# An antibody Fv against a Mycoplasmatota methyltransferase

The target is a SAM-dependent methyltransferase from Mycoplasmatota, or possibly one domain of it: MMMTDTLNKFKQLNLELKIPIMRDENLVNLVNQLSRLKISQLLEIGTGIGFSSMYLSVHLPDLVIDTLEKDIQRYQIAKEWLVNFSKINCLLGDCYEYMPTKKYQAIILDGPKAKQIELFNKYLNYLLPDGVMIIDNFFLKNIKPNNKLYHKNLAWQEFIHNLDKKQFNVEIDQSGDGVVYVFSKPSTIA

The starting design is an antibody Fv: VH: QVELVQSGAEVKKPGESLKISCKGSGYTFTDEKLGWVRQAPGKGLEWMGIIAPFGGDTRYSPSFQGQVTISADKSISTAYLQWSSLKASDTAMYYCATQDQQRVAFDYWGQGTLVTVSS VL: DIALTQPASVSGSPGQSITISCTGTSSDVGSLSLVSWYQQHPGKAPKLMIYDVKKRASGVSNRFSGSKSGNTASLTISGLQAEDEADYYCSSIESVNNPSVFGGGTKLTVL

The two are predicted to dock like this:
Amino acid sequence: MMMTDTLNKFKQLNLELKIPIMRDENLVNLVNQLSRLKISQLLEIGTGIGFSSMYLSVHLPDLVIDTLEKDIQRYQIAKEWLVNFSKINCLLGDCYEYMPTKKYQAIILDGPKAKQIELFNKYLNYLLPDGVMIIDNFFLKNIKPNNKLYHKNLAWQEFIHNLDKKQFNVEIDQSGDGVVYVFSKPSTIA
Amino acid sequence: QVELVQSGAEVKKPGESLKISCKGSGYTFTDEKLGWVRQAPGKGLEWMGIIAPFGGDTRYSPSFQGQVTISADKSISTAYLQWSSLKASDTAMYYCATQDQQRVAFDYWGQGTLVTVSS
Amino acid sequence: DIALTQPASVSGSPGQSITISCTGTSSDVGSLSLVSWYQQHPGKAPKLMIYDVKKRASGVSNRFSGSKSGNTASLTISGLQAEDEADYYCSSIESVNNPSVFGGGTKLTVL
Repeated sequence: MMMTDTLNKFKQLNLELKIPIMRDENLVNLVNQLSRLKISQLLEIGTGIGFSSMYLSVHLPDLVIDTLEKDIQRYQIAKEWLVNFSKINCLLGDCYEYMPTKKYQAIILDGPKAKQIELFNKYLNYLLPDGVMIIDNFFLKNIKPNNKLYHKNLAWQEFIHNLDKKQFNVEIDQSGDGVVYVFSKPSTIA
Repeated sequence: QVELVQSGAEVKKPGESLKISCKGSGYTFTDEKLGWVRQAPGKGLEWMGIIAPFGGDTRYSPSFQGQVTISADKSISTAYLQWSSLKASDTAMYYCATQDQQRVAFDYWGQGTLVTVSS
Repeated sequence: DIALTQPASVSGSPGQSITISCTGTSSDVGSLSLVSWYQQHPGKAPKLMIYDVKKRASGVSNRFSGSKSGNTASLTISGLQAEDEADYYCSSIESVNNPSVFGGGTKLTVL
């Protein structure tokens, strides 16, 4: 299936609606990481209107994607544009209230920035062993010190930095505002 | 294909406990959410609450929070609605229904369980 | 808090079209974006007819159509038939994890 023209049209729609999308370099690395780890089941927190889900499906056609959005208008746009992508499941819900129905090999956290530690801990419960948590826009580089999110983002960065290295490996893609890959290690003791 | 089979009609007195069931077949029970809907005699439909059987998470309508307990046993593909102390006003038909997350609607419905509470 | 208002009854003759409305009670009701419609014959469980405002459930006749304008959703039944006589409920949902709201129901009589 060749969908590059559809992707380009959809990328332009995201720009017109001023919906942030991941840079091409970050998307290429994301596809490479998911392919290397043979990820087949992914949850995306924060669909937007669905550009990243479409990109991943085009480059990884066997990947099953559940993607969650709370904004009804964005959700409806995503369903319209993703109608021909049978492995993408658009879900409506608030990420703080969502009740997952399965565990995932990979989870992308691309939702609200205000309570990122809470979201990480919640969705870690739905990550399979040897899974990866993927955190977009990690650094929030344009946030001034007097902004409410500045100190929350610093606490978030400290939380990730202090993750138990016996349980997690962390890799950071430094481009843009940063994409963090947190790899979960399976327990070696029952 | 998808089928929800509910437990039979109940006749109870005020103050008694009751647990009614809804057994799903023809689909993977833990892939869907299951809701409970009340219909008092001659009245409309009222949503009571929902369960995601995979994790056991529940949500209740504010009108029913603390009034009933929704639970599931995923090993036998069965959801439950339970009262610790029935009231006459609990007399109603009770339906279970699956909720398809993509459609955000109640797709398949059980046949209903009539609960009658009278002295 | 969303409340959905439906007319108590509507009627039509065989072969005609009828429309059942479902109106939110507040202009700021976030919208009736995810409206579904259910048919209930006497003594039977409800049946899903329409979801996502205008999409027909599997096996539902194309005589049933849904639409929305502002805070009012509509179910239209064309080519009315005797078996269409039933109660009809609209529903809207705020999220997959939050309460669904049903309208009060509309009794359709086929004359």

Residues are numbered sequentially along each chain, not by an antibody convention. All structures and outcomes here are computed, with no assay behind them.

The site on the target follows a strand from Asn89 to Leu92 into a loop that runs through Met99 to Lys103. A helix carrying Ile72, Tyr75 and Lys79 flanks one side, and Tyr126 lies on the other. In the starting design, heavy-chain CDR-H1 and CDR-H2 cover the loop, CDR-H3 reaches the strand, and the light chain spans the surface from the helix to target Glu97.

## The loop around target Met99

The first variant is heavy-chain D57E, at a CDR-H2 aspartate that rests against target Met99. The calculation is essentially indifferent, and the starting design remains the running best. Glu57 keeps the Met99 contact, adding a salt bridge to target Lys122 and a hydrogen bond to target Tyr126. Such polar links may only repay the cost of shedding water and ordering a longer side chain.

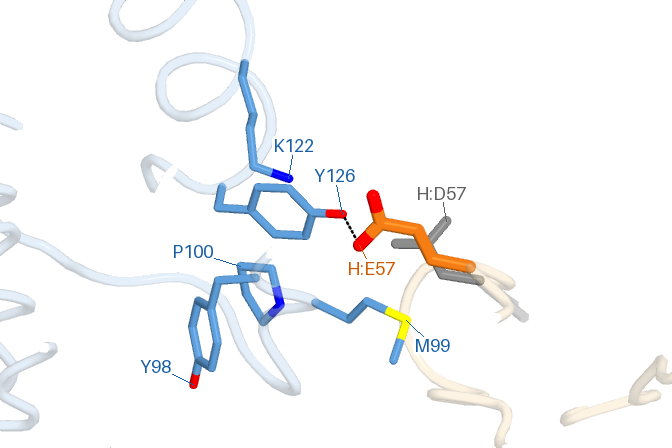
Heavy-chain D57E beside target Met99, Lys122 and Tyr126, with the old side chain gray, the new one orange and target residues blue. Dashes in these pictures mark polar contacts in a single prediction; a bond that most other predictions lack is treated as absent in the text.

Heavy-chain A52W enlarges a CDR-H2 alanine that also touches target Met99. This swap is strongly disfavored by the calculation and is dropped. The model cannot place the variant reliably, so there are no new contacts to read. An indole ring probably does not fit where a methyl group sat.

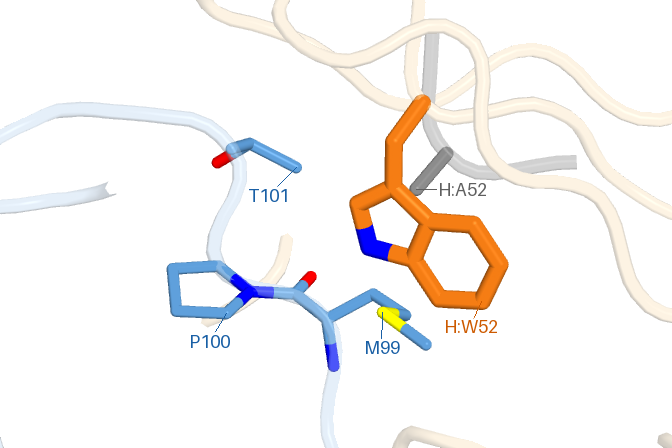
Heavy-chain A52W with target Met99, Pro100 and Thr101.

The next variant joins heavy-chain D31N to light-chain E94G + N97T. Asp31 grazes target Thr101, Glu94 has no lasting partner, and Asn97 hydrogen-bonds to the backbone of target Glu97 while lying against that residue and Tyr98. The calculation strongly disfavors the combination. No dependable complex emerges, and the loss cannot be assigned to any one swap.

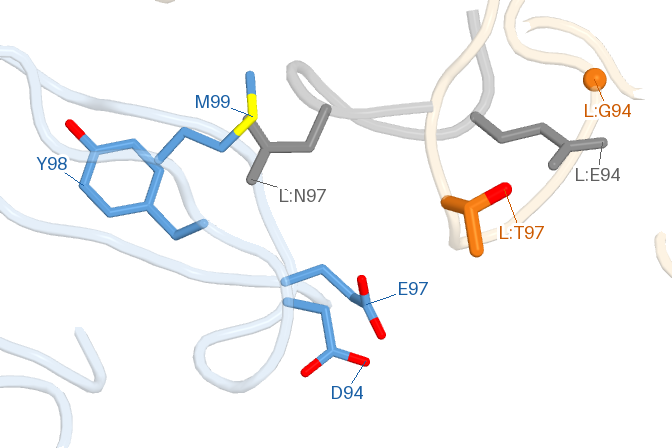
Light-chain E94G + N97T laid onto the earlier design's pose, near target Asp94, Glu97, Tyr98 and Met99.

Heavy-chain K33I + F54W comes with light-chain S33F. Lys33 contacts target Met99, Phe54 lies across target Thr101, Lys102, Lys103 and Tyr126, and Ser33 meets target Ile72. This set too is heavily disfavored, leaving the starting design in place. Its position on the target is uncertain. Crowding by the larger aromatic groups is plausible, but the swaps are not separated.

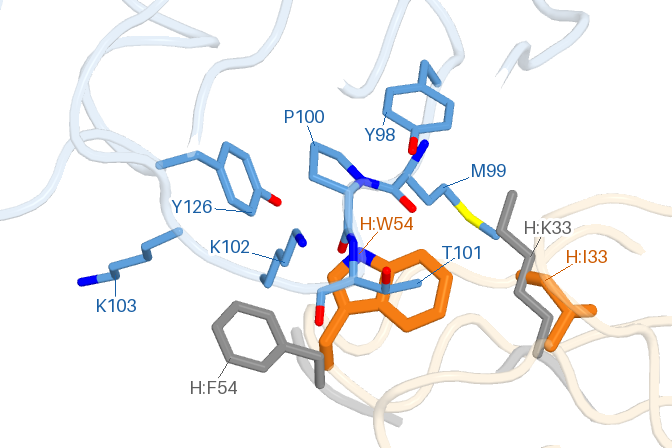
Heavy-chain K33I + F54W superposed on the earlier design's pose, with target Tyr98 through Lys103 and Tyr126.

Heavy-chain K33Y changes only the CDR-H1 lysine that leans on target Met99. The calculation favors it by a wide margin, and it becomes the running best. Tyr33 packs against target Met99 and Thr101 and hydrogen-bonds to the Met99 backbone, although heavy-chain Arg59 loses its salt bridge to target Glu97. Tyrosine probably suits this loop because it offers both a rigid ring to the methionine and a polar group to the main chain.

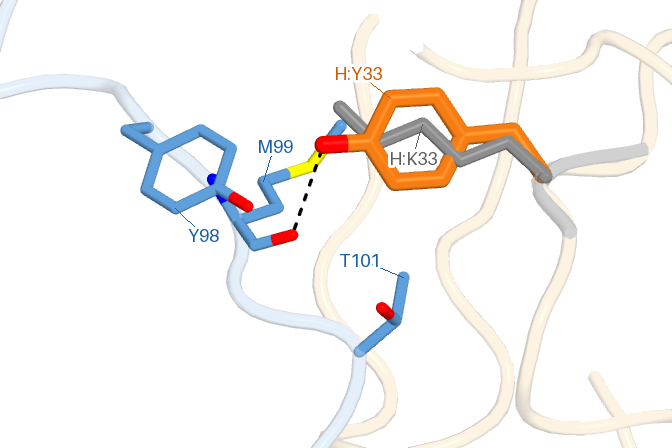
Heavy-chain K33Y with target Tyr98, Met99 and Thr101.

With Tyr33 in place, heavy-chain D57K reverses the charge of the aspartate beside target Met99. It is neither favored nor disfavored, and is not kept. Lys57 still touches Met99, while light-chain Leu34 gains contact with target Leu92 and light-chain Val96 leaves target Leu92 and Gly93. In this setting, the charge at position 57 seems to matter little.

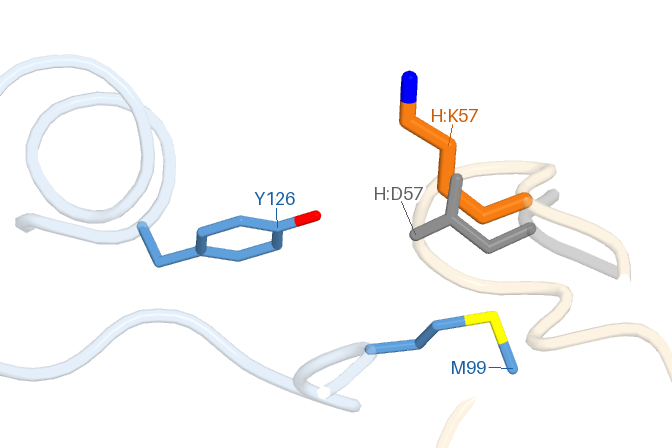
Heavy-chain D57K with target Met99 and Tyr126.

## The light-chain edge and the heavy-chain loops

Light-chain N97T now appears alone. In the running best, this CDR-L3 asparagine only brushes target Asp94 and Glu97. The calculation rates the variant about level, so Asn97 stays. Thr97 packs against target Tyr98 and Met99, and light-chain Val96 trades its packing for a backbone hydrogen bond to target Leu92, among other shifts that may cancel out. Threonine is tolerated here, though the earlier combination containing it had a different background.

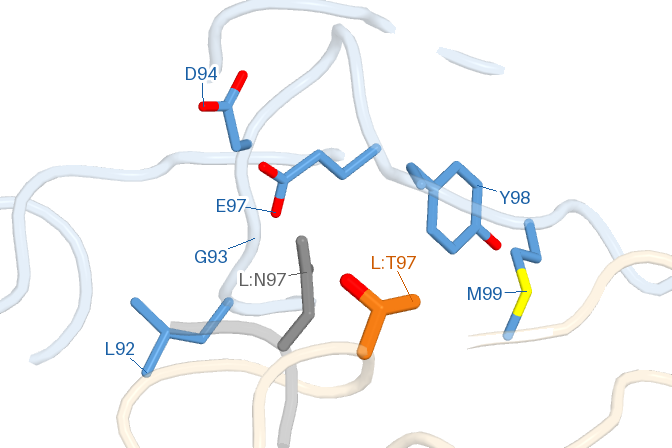
Light-chain N97T with target Asp94, Glu97, Tyr98 and Met99.

Light-chain S33A removes the hydroxyl from a CDR-L1 serine whose backbone hydrogen-bonds to target Gln76. The swap is favored by the calculation and joins the running best. Ala33 makes only glancing contact with target Ile72, and heavy-chain Gln102 loses its backbone hydrogen bond to target Tyr75. These contacts do not explain the gain, although a methyl group may be easier than a hydroxyl to place beside isoleucine.

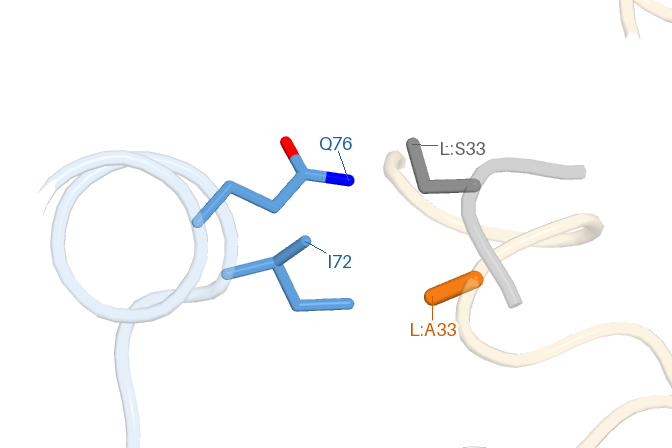
Light-chain S33A with target Ile72 and Gln76.

Heavy-chain A52N returns to the alanine against target Met99. The calculation strongly disfavors it, and alanine is retained. Asn52 keeps that packing and hydrogen-bonds to the backbone of target Met99 and Pro100, but heavy-chain Gln101 no longer packs against target Tyr98. Together with the tryptophan result, this suggests a tight space in which new hydrogen bonds cannot make up for extra volume.

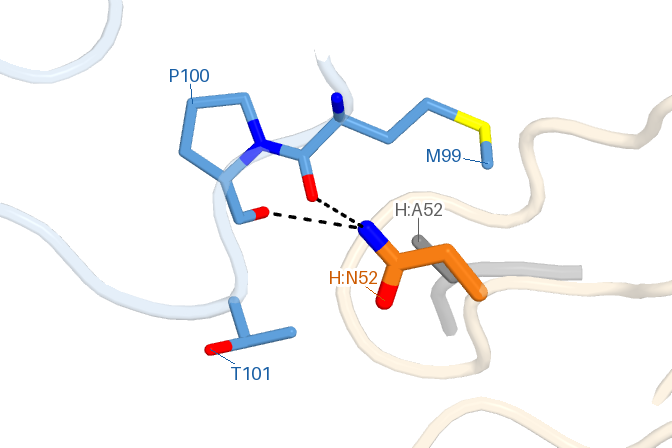
Heavy-chain A52N with target Met99, Pro100 and Thr101.

Heavy-chain V104L lengthens a CDR-H3 residue with no persistent target contact. The outcome is essentially unchanged, and valine stays. Leu104 does not engage the target either, which probably explains the lack of effect.

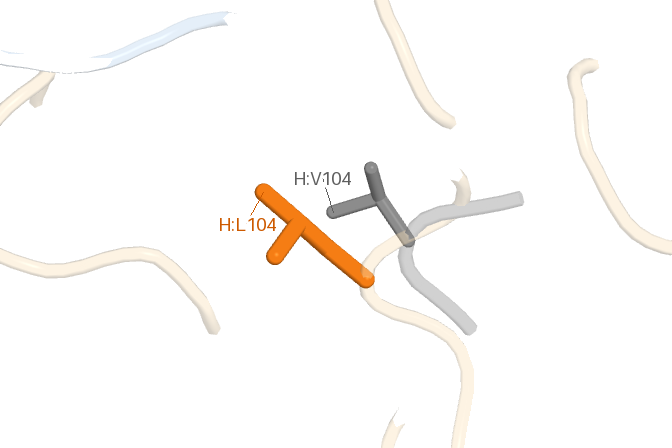
Heavy-chain V104L, with no target residue near enough to be drawn.

Light-chain V96W replaces a CDR-L3 valine lying on target Leu92 and Gly93. This variant is disfavored and set aside. Trp96 contacts target Lys70 instead, and heavy-chain Gln101 again loses its packing against target Tyr98. The ring appears too large for the valine's place at the end of the strand.

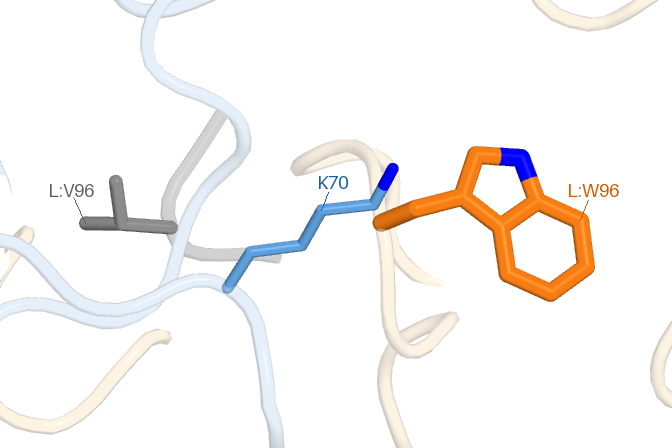
Light-chain V96W near target Lys70, with the old binder laid onto the new pose.

## The target's Tyr126 flank and central strand

Heavy-chain G55D + D57K is combined with light-chain S95G. Beforehand, Gly55 skims target Tyr126, Asp57 rests on target Met99, and Ser95 holds no stable contact. The calculation favors this variant, and all three swaps pass into the running best.

Asp55 hydrogen-bonds to target Tyr126, Lys57 keeps the Met99 contact, and Gly95 lightly touches target Leu92 and Gly93. Among other rearrangements, heavy-chain Gln102 gains target Leu91 and light-chain Asn97 bonds to the target Met99 backbone, while heavy-chain Gln101 loses a hydrogen bond to target Thr101. The new bonds and a more flexible CDR-L3 could both help, but this comparison cannot divide the credit.

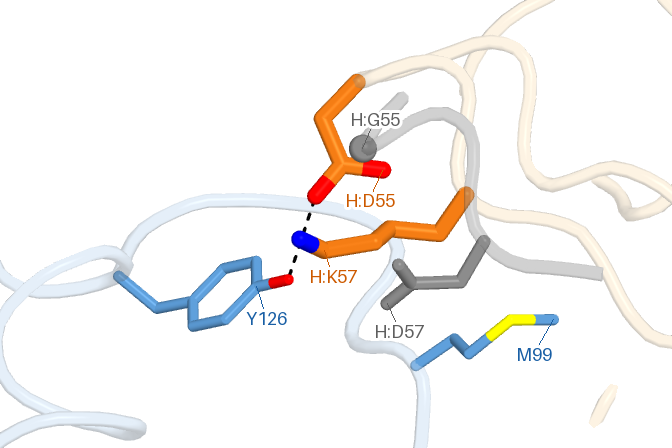
Heavy-chain G55D + D57K with target Met99 and Tyr126.

Another variant carries heavy-chain Q101Y + Q102M and light-chain K55Q. Gln101 packs against target Leu91 and Tyr98 and hydrogen-bonds to the latter, Gln102 covers target Asn89 and Leu91, and Lys55 sits near the like charge of target Lys79. The set is sharply disfavored and discarded. Tyr101 keeps Leu91 but engages target Asp66 instead of Tyr98, Met102 retains only Asn89, and Gln55 has no regular partner. Heavy-chain Ala52 also comes away from target Met99. Disturbed packing may outweigh any relief of charge repulsion.

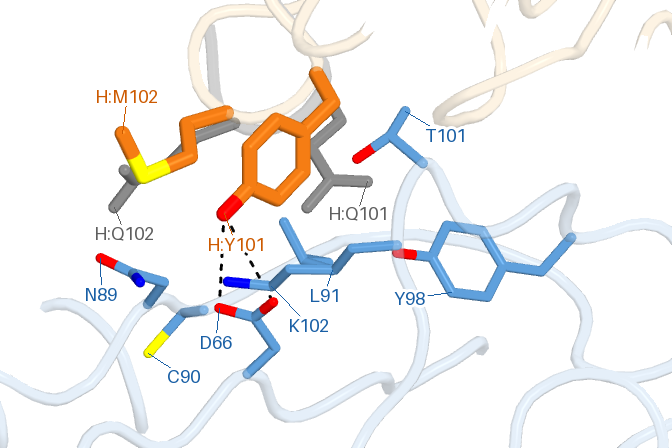
Heavy-chain Q101Y + Q102M with target Asp66, Asn89, Leu91 and Tyr98.

Heavy-chain T30L with light-chain E94W + G95M alters residues that make only faint contact: Thr30 with target Thr101, Glu94 with target Leu92, and Gly95 with target Leu92 and Gly93. The calculation disfavors the variant by a large margin, and the running best stands. Leu30 and Trp94 remain marginal, while Met95 presses on target Gly93 and Asp94. Despite new hydrogen bonds elsewhere, heavy-chain Ile50 and Ala52 lose target Met99, and heavy-chain Gln102 loses target Leu91. Added bulk may shift the whole Fv.

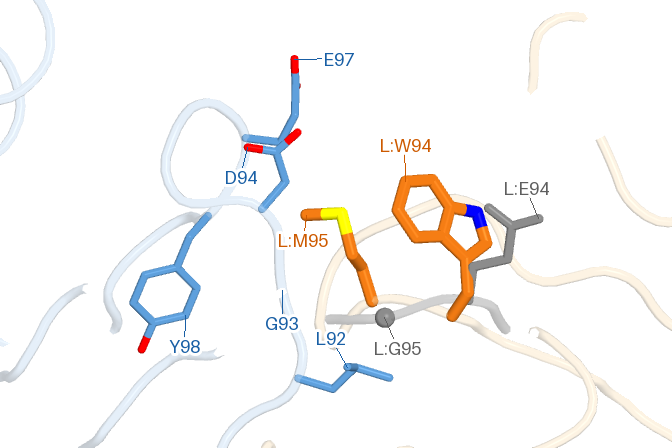
Light-chain E94W + G95M with target Leu92, Gly93 and Asp94.

## Charges around the rim

Light-chain D52N neutralizes the CDR-L2 aspartate that forms a salt bridge with target Lys79. The swap is disfavored, so aspartate remains. Asn52 has no lasting contact, and CDR-H3 gains hydrogen bonds while heavy-chain Gln102 slips off target Leu91. Because aspartate and asparagine are nearly the same size, the missing charge is the likely cause.

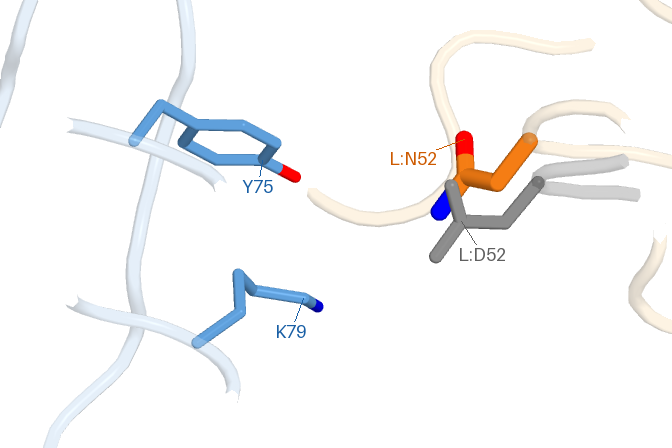
Light-chain D52N with target Tyr75 and Lys79.

Heavy-chain Q101L accompanies light-chain D52E + N97E. In the running best, Gln101 engages target Leu91 and Tyr98, Asp52 pairs with target Lys79, and Asn97 touches target Met99 and bonds to its backbone. The calculation disfavors the trio, and none is kept. Glu52 preserves the salt bridge, but Leu101 only grazes the target, and light-chain Glu97 moves to target Gly93, Asp94 and Glu97. The lost glutamine contacts or an acid placed among acids could each be responsible.

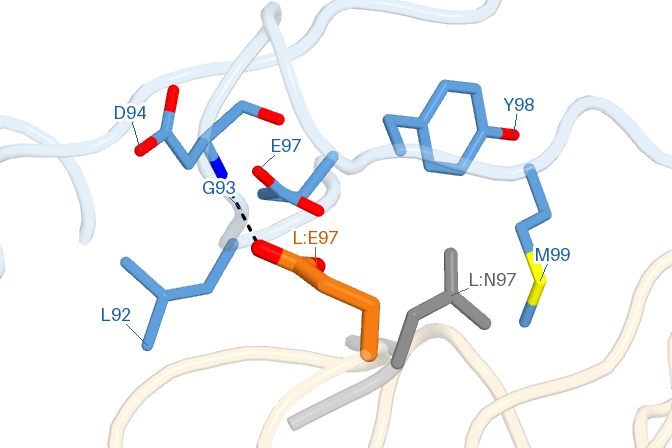
Light-chain N97E with target Gly93, Asp94, Glu97 and Met99.

Heavy-chain K57D restores the original aspartate where lysine now lies against target Met99. The reversal is disfavored by the calculation, and lysine stays. Asp57 still touches Met99 and heavy-chain Gln101 gains target Thr101, but light-chain Asn97 loses its bond to the Met99 backbone and heavy-chain Gln102 loses target Leu91. Since aspartate and lysine were interchangeable earlier, the preference seems to depend on context. Perhaps the nearby heavy-chain Asp55 is balanced by a lysine and repelled by another acid.

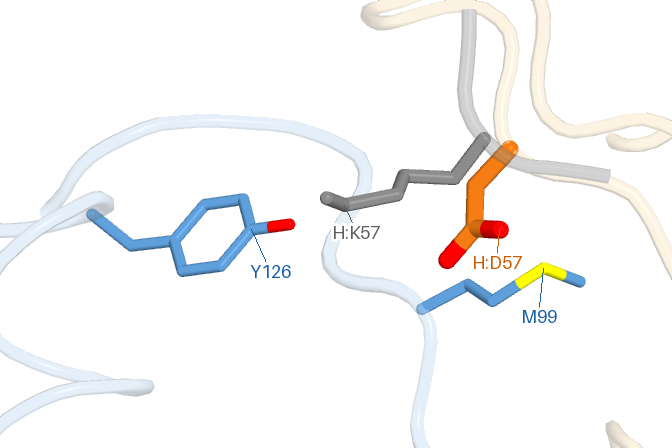
Heavy-chain K57D with target Met99 and Tyr126.

## The interface as a whole

The best design carries heavy-chain K33Y + G55D + D57K and light-chain S33A + S95G. The calculation strongly favors it over the start and predicts its interface with confidence, though whether it really binds is unknown.

Its sequence is: VH: QVELVQSGAEVKKPGESLKISCKGSGYTFTDEYLGWVRQAPGKGLEWMGIIAPFDGKTRYSPSFQGQVTISADKSISTAYLQWSSLKASDTAMYYCATQDQQRVAFDYWGQGTLVTVSS VL: DIALTQPASVSGSPGQSITISCTGTSSDVGSLALVSWYQQHPGKAPKLMIYDVKKRASGVSNRFSGSKSGNTASLTISGLQAEDEADYYCSSIEGVNNPSVFGGGTKLTVL

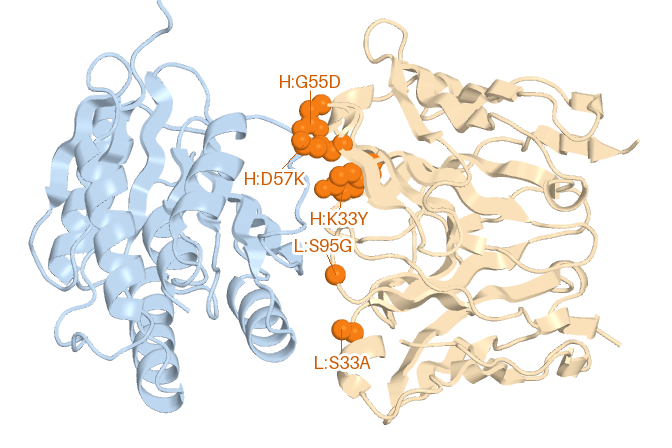
The final complex, with the target pale blue, the binder pale orange and side chains that differ from the start as orange spheres.

The predictions favor a binder that closely surrounds target Met99. On the heavy chain, this means a tyrosine at 33 that both packs and hydrogen-bonds, and a small alanine at 52, supported by Ile50 and Arg59. Heavy-chain Phe54 covers target Thr101 to Lys103, and where heavy-chain Asp55 bonds to target Tyr126, lysine is preferred to aspartate at 57.

Along the strand, the favored designs keep heavy-chain Gln101 and Gln102 against target Asn89, Leu91 and Tyr98, although neither glutamine is tested alone. On the light chain, the predictions prefer an acid at 52 facing target Lys79, alanine at 33 beside target Ile72, and a compact valine at 96 near target Leu92.

They argue against enlarging heavy-chain Ala52, loading CDR-L3 with bulky side chains, or removing the charge opposite target Lys79. An added hydrogen bond is no guarantee of better predicted binding, especially when packing elsewhere is lost.